Target, a membrane associated protein from Pseudomonadota: MTTPVYDIHADVIDQLAGLSVGSALHSLRHQRDKVAVASQGSYDTLFDPALEGIGLDERLLVALYACRLAGADDLVAHYRARALVISVEAAQLAAAETGEPEQLPEGRLRAMLVFTRALTQRPVEGDKAAIEKLPAAGISTPAVVALSQLIAFVSYQLRVVAGLKAMRAAAAQ

Starting minibinder: MKKSVIKKAKDQYKEVKTDLRSIKRFIRKIEKENKDTSEEVKKLLKSFEEFVETFKEEAEIFDKPP

Modelled complex:
Amino acid sequence: MTTPVYDIHADVIDQLAGLSVGSALHSLRHQRDKVAVASQGSYDTLFDPALEGIGLDERLLVALYACRLAGADDLVAHYRARALVISVEAAQLAAAETGEPEQLPEGRLRAMLVFTRALTQRPVEGDKAAIEKLPAAGISTPAVVALSQLIAFVSYQLRVVAGLKAMRAAAAQ
Amino acid sequence: MKKSVIKKAKDQYKEVKTDLRSIKRFIRKIEKENKDTSEEVKKLLKSFEEFVETFKEEAEIFDKPP
């Protein structure tokens, strides 16, 4: 598996924040281009279909649910669109979008979404109980680490997009 | 530029710092409790650590509004 070459015109954070190449805010963000390259590289790696441990469908649903918990509607739409491209089951998509993972039967995805909620809301205290249930649901310790990294990245992504959108709105005044 | 919008942007970046710090501590706890980590996970951890290390450079975007 090789990391794609960075294409500034395909930067997902720029697209979600509405930053046009050539605009002042886009230029400001890209003054430290290595951060933009690294964040896009992380996105590409985390959602690479070849990444083992957790399926792409599960990663997209976890990302969607994390964004839903944060109220980041544009990112929910982004991850929903990707999930639809790979034909994620309607019941799974609905559970993630409505914020009710308990609607799913006991199993891997339900455990992952409950863990996502616990880690997002109470990273220090709430994670113990959720972690202890993951092996019984068939989720290995390396997969738990990967899942935690995904949740961390999505938290970063949605907040940077929100901040850039606020700066963009302020600059337009 | 409206001060309430700039403050909202800075608050978002503060939340990122808090979330990343908390999740990094959680991942380190898992690693301490389980020494057998796959090469794929190790590569992801290294990539994530590098990302966290460059995080504060992006914070300057919110300190230098256009």

All structures and outcomes here are computed predictions, not measurements.

## Mutant 1

Problem: The starting design, our running best, has no reliably modelled placement on the target. How is A9K/E58R/K64R, spanning both binder helices and the tail, predicted to compare?

Solution: It fares worse and is discarded. The added positive charge brings no dependable pose, so contacts cannot explain the decline.

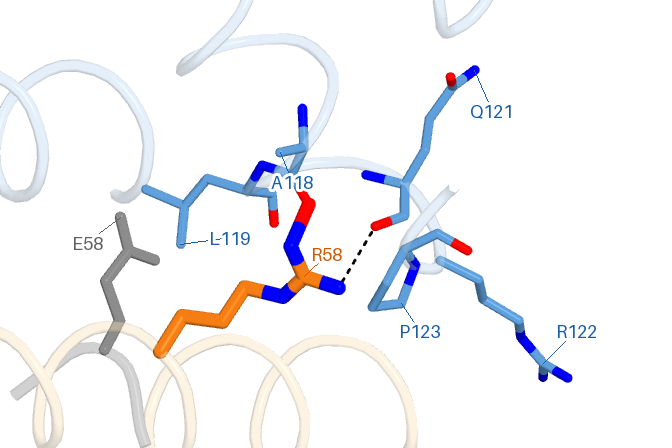
E58R near target L119, R122 and P123, with the old binder laid onto the new pose, the old side chain gray, the new orange and target residues blue. Here and below, any dashes link polar atoms that lie close in one sampled model; the description keeps to bonds found in a majority of the models.

## Mutant 2

Problem: Assume V41N/F51I/E57Y is introduced in the binder's second helix, where contacts are still unknown. Is binding predicted to drop?

Solution: No, it stays about level. The placement remains uncertain, and the running best is unchanged.

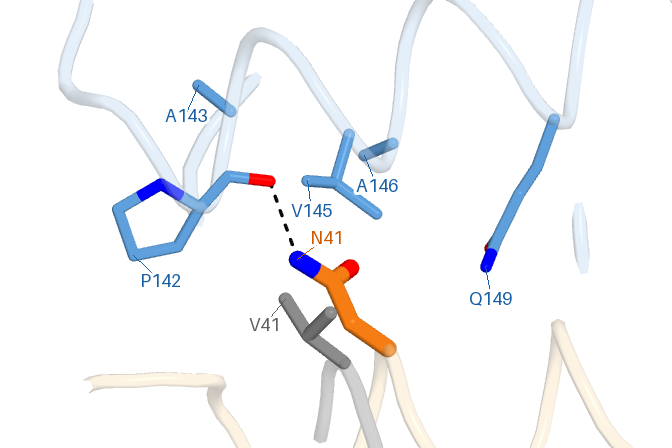
V41N near target P142, V145 and Q149.

## Mutant 3

Problem: What would you expect from F26K/F62V, which removes an aromatic ring of unknown role from each binder helix?

Solution: Expect weaker predicted binding, so we keep the starting design. Losing hydrophobic surface may hurt, but there is no trustworthy pose to check.

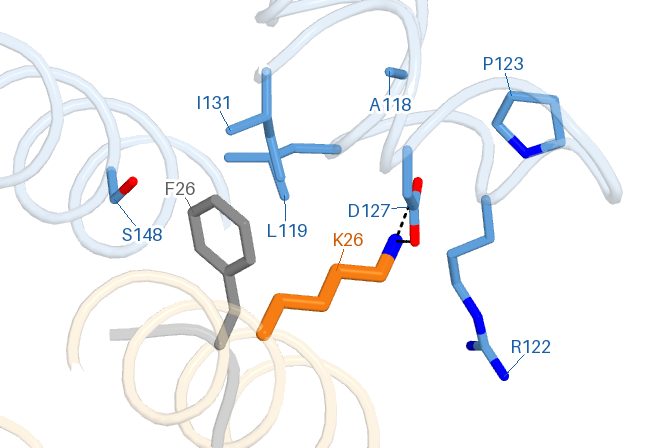
F26K near target L119, D127 and I131.

## Mutant 4

Problem: E15Q neutralizes a charge on the binder's first helix, with no partner yet established. Verdict?

Solution: Neutral, by prediction. The binder still finds no definite position, and the replacement is not kept.

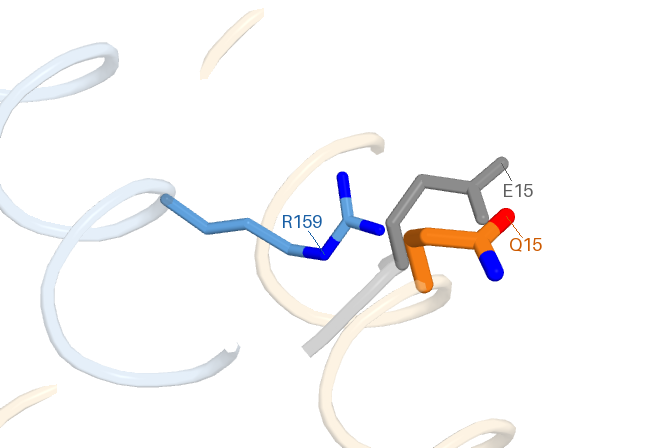
E15Q near target R159.

## Mutant 5

Problem: Does I30Y/F55Y, placing a tyrosine in each helix of the still unplaced binder, reduce predicted affinity?

Solution: No, it increases, and this mutant becomes the running best. A credible pose emerges, with binder Y30 against target I131, T141 and V144, and Y55 against target Y156. Tyrosine may suit these partly polar surfaces by pairing a broad ring with a hydroxyl, though neither replacement can be credited alone.

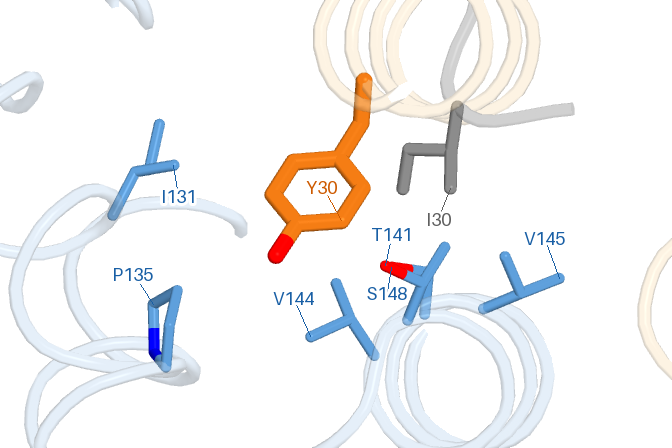
I30Y near target I131, T141 and V144.

## Mutant 6

Problem: Binder L20 rests on target A152, while L45 grazes target V145 and Q149. Would L20M/L45F be a predicted upgrade?

Solution: No, a downgrade, and it is dropped. The pose becomes unreliable. Flexible methionine or bulky phenylalanine may disturb the fit of the helices.

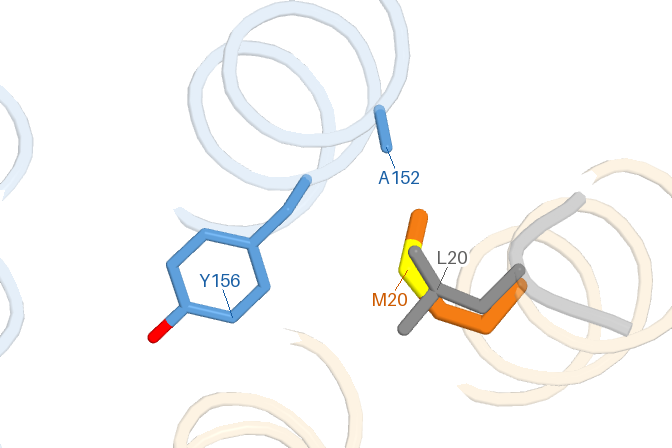
L20M near target A152 and Y156.

## Mutant 7

Problem: Binder F26 nestles among target F115, L119, I131 and V144. How does F26T fare against the running best in the prediction?

Solution: It fares worse, so F26 stays. Threonine only brushes target L119 and I131, and is probably too small to fill this hydrophobic pocket.

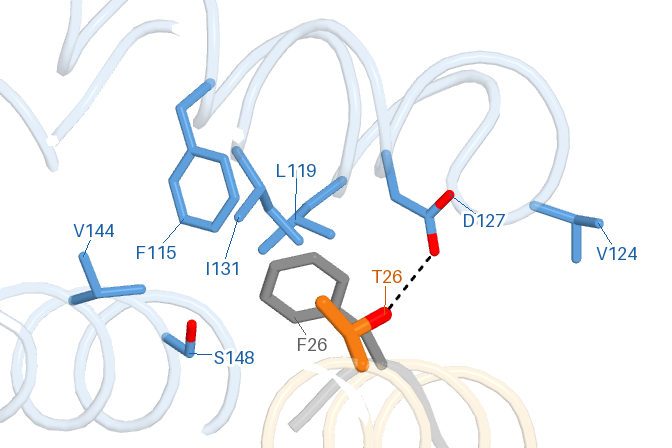
F26T near target F115, L119, I131 and V144.

## Mutant 8

Problem: The binder's terminal M1 lightly touches target Q173. With M1S, is binding predicted to drop?

Solution: No, it is predicted to rise, and M1S joins the running best. Serine makes no lasting target contact, while distant binder L44 gains one with target Q149. These contacts do not readily explain how the replacement helps.

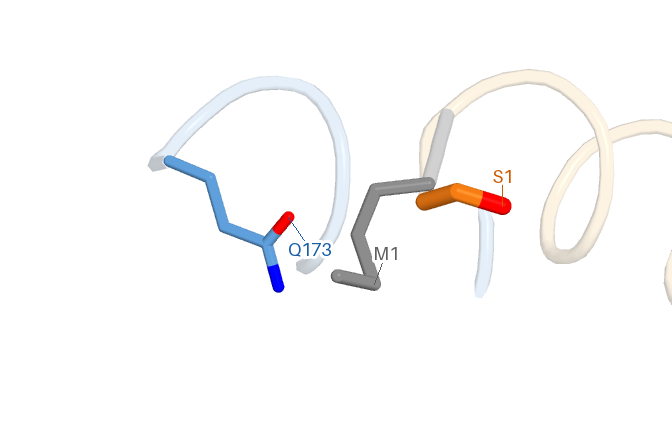
M1S near target Q173.

## Mutant 9

Problem: Binder V16 lies against target Y156 and R159. Binder D19 hydrogen-bonds to target S155 and forms a salt bridge with R159, while F48 covers target Q149 and A152. What would you expect from V16P/D19Y/F48L?

Solution: Expect far weaker predicted binding; the running best stands. Y19 touches target P123, S155, Y156 and R159 but loses both polar bonds, and L48 only skims target S148 and A152. P16 adds target V160, yet binder A9 and Q12 lose target G163. Proline may distort the helix, and the lost bonds and ring could compound the damage.

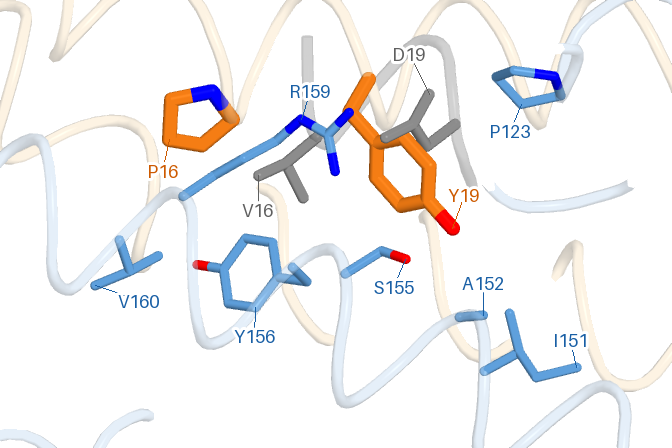
D19Y and V16P near target S155, Y156 and R159.

## Mutant 10

Problem: Binder V5 meets target A166 and A170, and I23 sits among target L119, S148 and A152. Binder E58 touches target V35 and hydrogen-bonds to Y156. Verdict on V5I/I23K/E58K?

Solution: Strongly detrimental in the model, and rejected. No dependable pose survives. Plausibly, K23 brings charge into a largely nonpolar site, while K58 cannot accept the tyrosine's hydrogen bond.

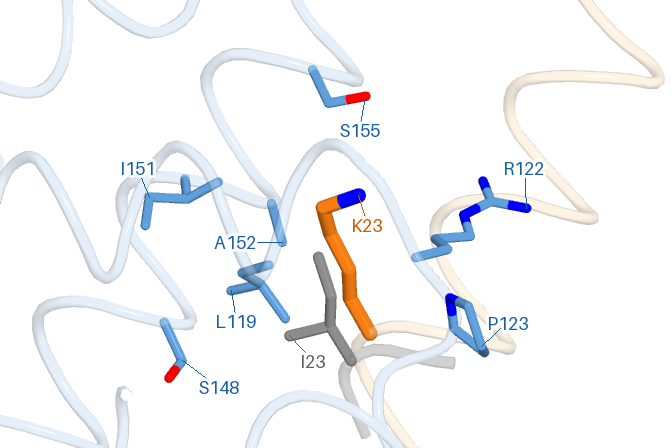
I23K near target L119, S148 and A152.

## Mutant 11

Problem: Binder F26 now contacts target S148 as well as F115, L119, I131 and V144. Does F26M reduce predicted affinity?

Solution: Yes, sharply, so F26 is retained. The binder can no longer be placed with confidence. Methionine is hydrophobic too, which suggests that the pocket also needs the ring's broad, rigid shape.

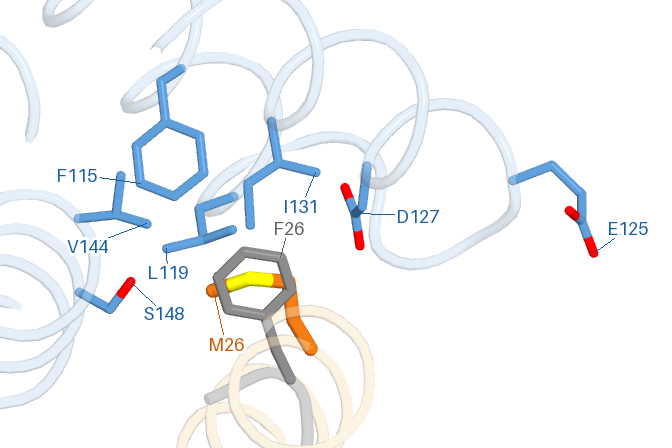
F26M near target F115, L119 and I131.

## Mutant 12

Problem: Binder K8 has no consistent partner. Binder L44 lies against target P142, V145, A146 and Q149, with a backbone hydrogen bond to the last, and E58 engages target V35 and Y156. Would K8R/L44M/E58R be a predicted upgrade?

Solution: No, a severe downgrade, and it is set aside. The pose is again uncertain. R58 would forfeit the carboxylate's bond and put positive charge near target R29, but the looser side chain of M44 could also contribute.

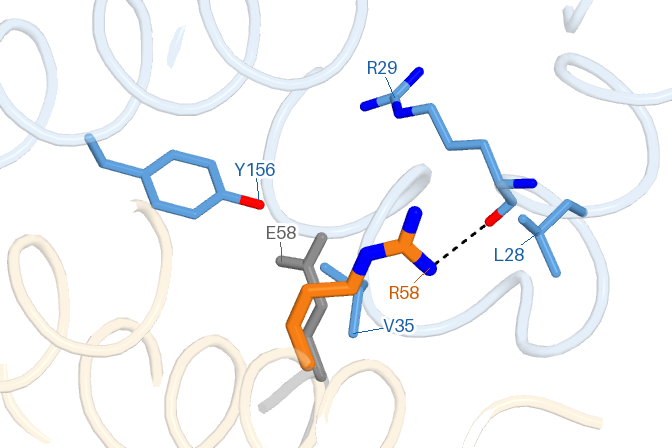
E58R near target R29, V35 and Y156.

## Mutant 13

Problem: Binder I23 and F26 both touch target L119 and S148, at the heart of a hydrophobic patch. How is I23Q/F26L predicted to fare?

Solution: Far worse, with no reliable placement, so the running best holds. A polar amide at 23 and a missing ring at 26 probably weaken the same patch.

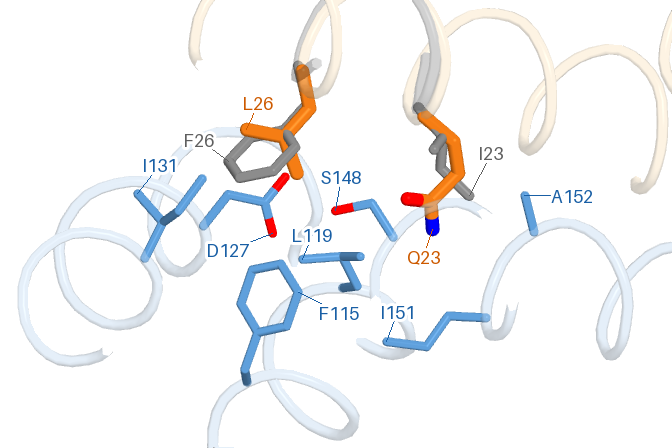
F26L and I23Q near target F115, L119, S148 and A152.

## Mutant 14

Problem: Binder I23 contacts target L119, S148 and A152, and second-helix T54 contacts target V35 and A38. Assuming I23F/T54E, is binding predicted to drop?

Solution: Yes, steeply, and neither is kept. F23 reaches target P123 and I151 but leaves S148, and binder F26 loses target V144. E54 retains only target A38. A new backbone hydrogen bond between binder K2 and target Q173 does not compensate. The added ring may displace F26, and glutamate may suit its nonpolar neighbors poorly.

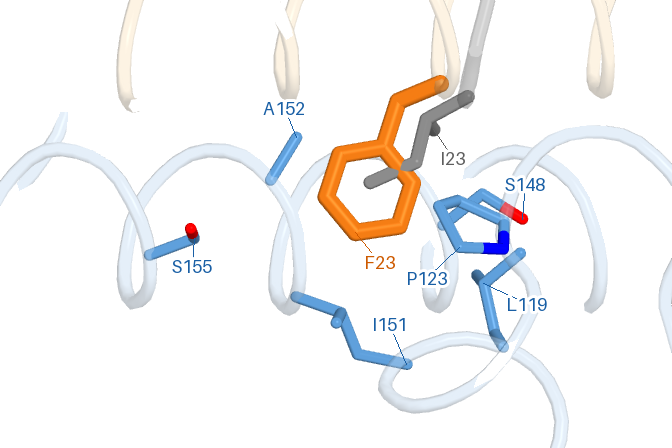
I23F near target L119, P123, I151 and A152.

## Mutant 15

Problem: Binder N34, at the end of the first helix, just reaches target T141. What would you expect from N34D?

Solution: Expect much weaker predicted binding, so N34 stays. Aspartate does gain a hydrogen bond to target T141, leaving the decline unexplained by contacts. One possibility is that negative charge is unfavorable at a helix's C-terminal end.

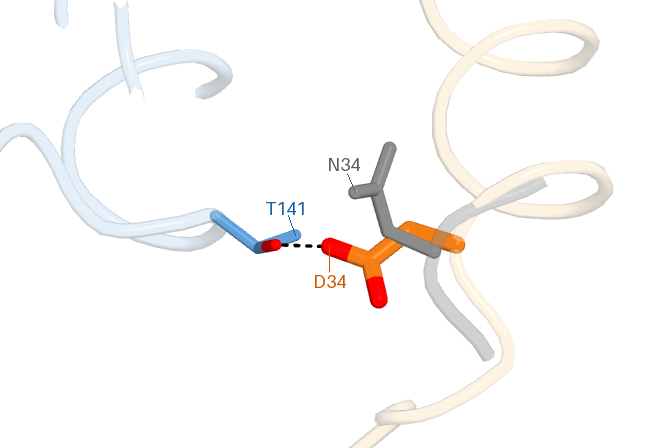
N34D near target T141.

## Mutant 16

Problem: Binder F26 still fills the pocket of target F115, L119, I131, V144 and S148. Verdict on F26V?

Solution: Predicted to be very detrimental, and discarded. Valine keeps only target L119 and I131. Binder S47 gains a hydrogen bond to target Q149 and L45 meets target V145, but L44 loses target Q149 and Q12 loses target G163. An underfilled pocket seems to let the whole binder shift.

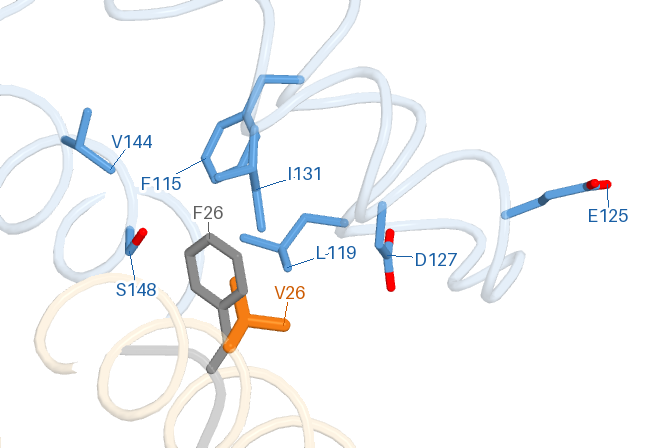
F26V near target F115, L119, I131 and V144.

## Mutant 17

Problem: Binder Q12 runs along target R159, A162 and G163, and V16 touches target Y156 and R159. Does Q12E/V16A reduce predicted affinity?

Solution: Yes, it decreases, and the running best is unchanged. E12 forms a salt bridge with target R159 but leaves G163, while A16 falls short of target Y156. The lost packing apparently outweighs the new charge pair.

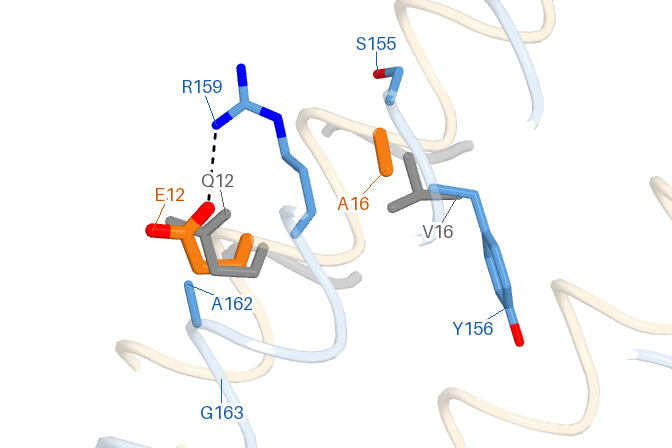
Q12E and V16A near target Y156, R159 and G163.

## Mutant 18

Problem: Binder V5 touches target A166 and A170, V52 has no stable target partner, and F62 rests on target M167. Would V5R/V52I/F62W be a predicted upgrade?

Solution: Yes, an upgrade, and the new running best. W62 spreads across target V160, G163, L164 and M167. R5 lies along target A169, A170 and Q173, binder K2 gains a backbone hydrogen bond to Q173, and I52 stays off the interface. Tryptophan's wider coverage of a hydrophobic surface is a plausible cause, but no mutant isolates it.

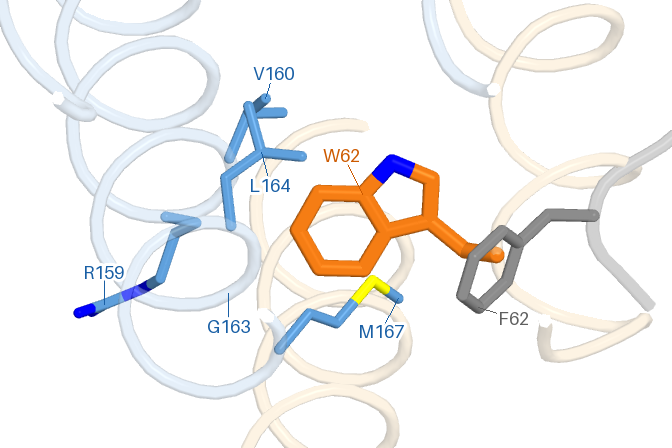
F62W near target V160, G163, L164 and M167.

## What the target wants

The overall best carries M1S/V5R/I30Y/V52I/F55Y/F62W and is predicted to bind far better than the start, with a confidently modelled interface.

Final sequence: SKKSRIKKAKDQYKEVKTDLRSIKRFIRKYEKENKDTSEEVKKLLKSFEEFIETYKEEAEIWDKPP

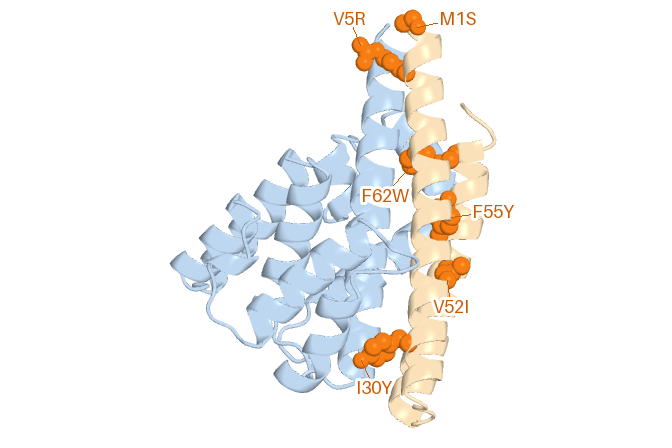
The final complex, with the target pale blue, the binder pale orange and side chains that differ from the start as orange spheres.

The predictions favor two helices anchored by well-fitted hydrophobic side chains. The firmest evidence is for binder F26, in the pocket of target F115, L119, I131 and V144, where threonine, methionine and valine each do worse alone.

Other anchors are supported by contacts and combined replacements. The models favor aliphatic binder residues at I23 against target L119 and A152, V16 against target Y156, and L44 against target P142 and V145. They favor aromatic ones at Y30 near target I131, F48 over target Q149, F51 and Y55 beside target Y156, and W62 across target V160 and M167.

Acidic side chains supply key polar links: binder D19 to target S155 and R159, E58 to target Y156, and E60 to target R32. Binder K29 pairs with target E125, and serine is preferred to methionine at binder position 1.

The predictions discourage shrinking the anchors and placing aspartate at binder position 34. Less certainly, they discourage polar or bulkier residues at 23, positive charge at 58 and proline at 16. An extra hydrogen bond or salt bridge does not by itself ensure better predicted binding.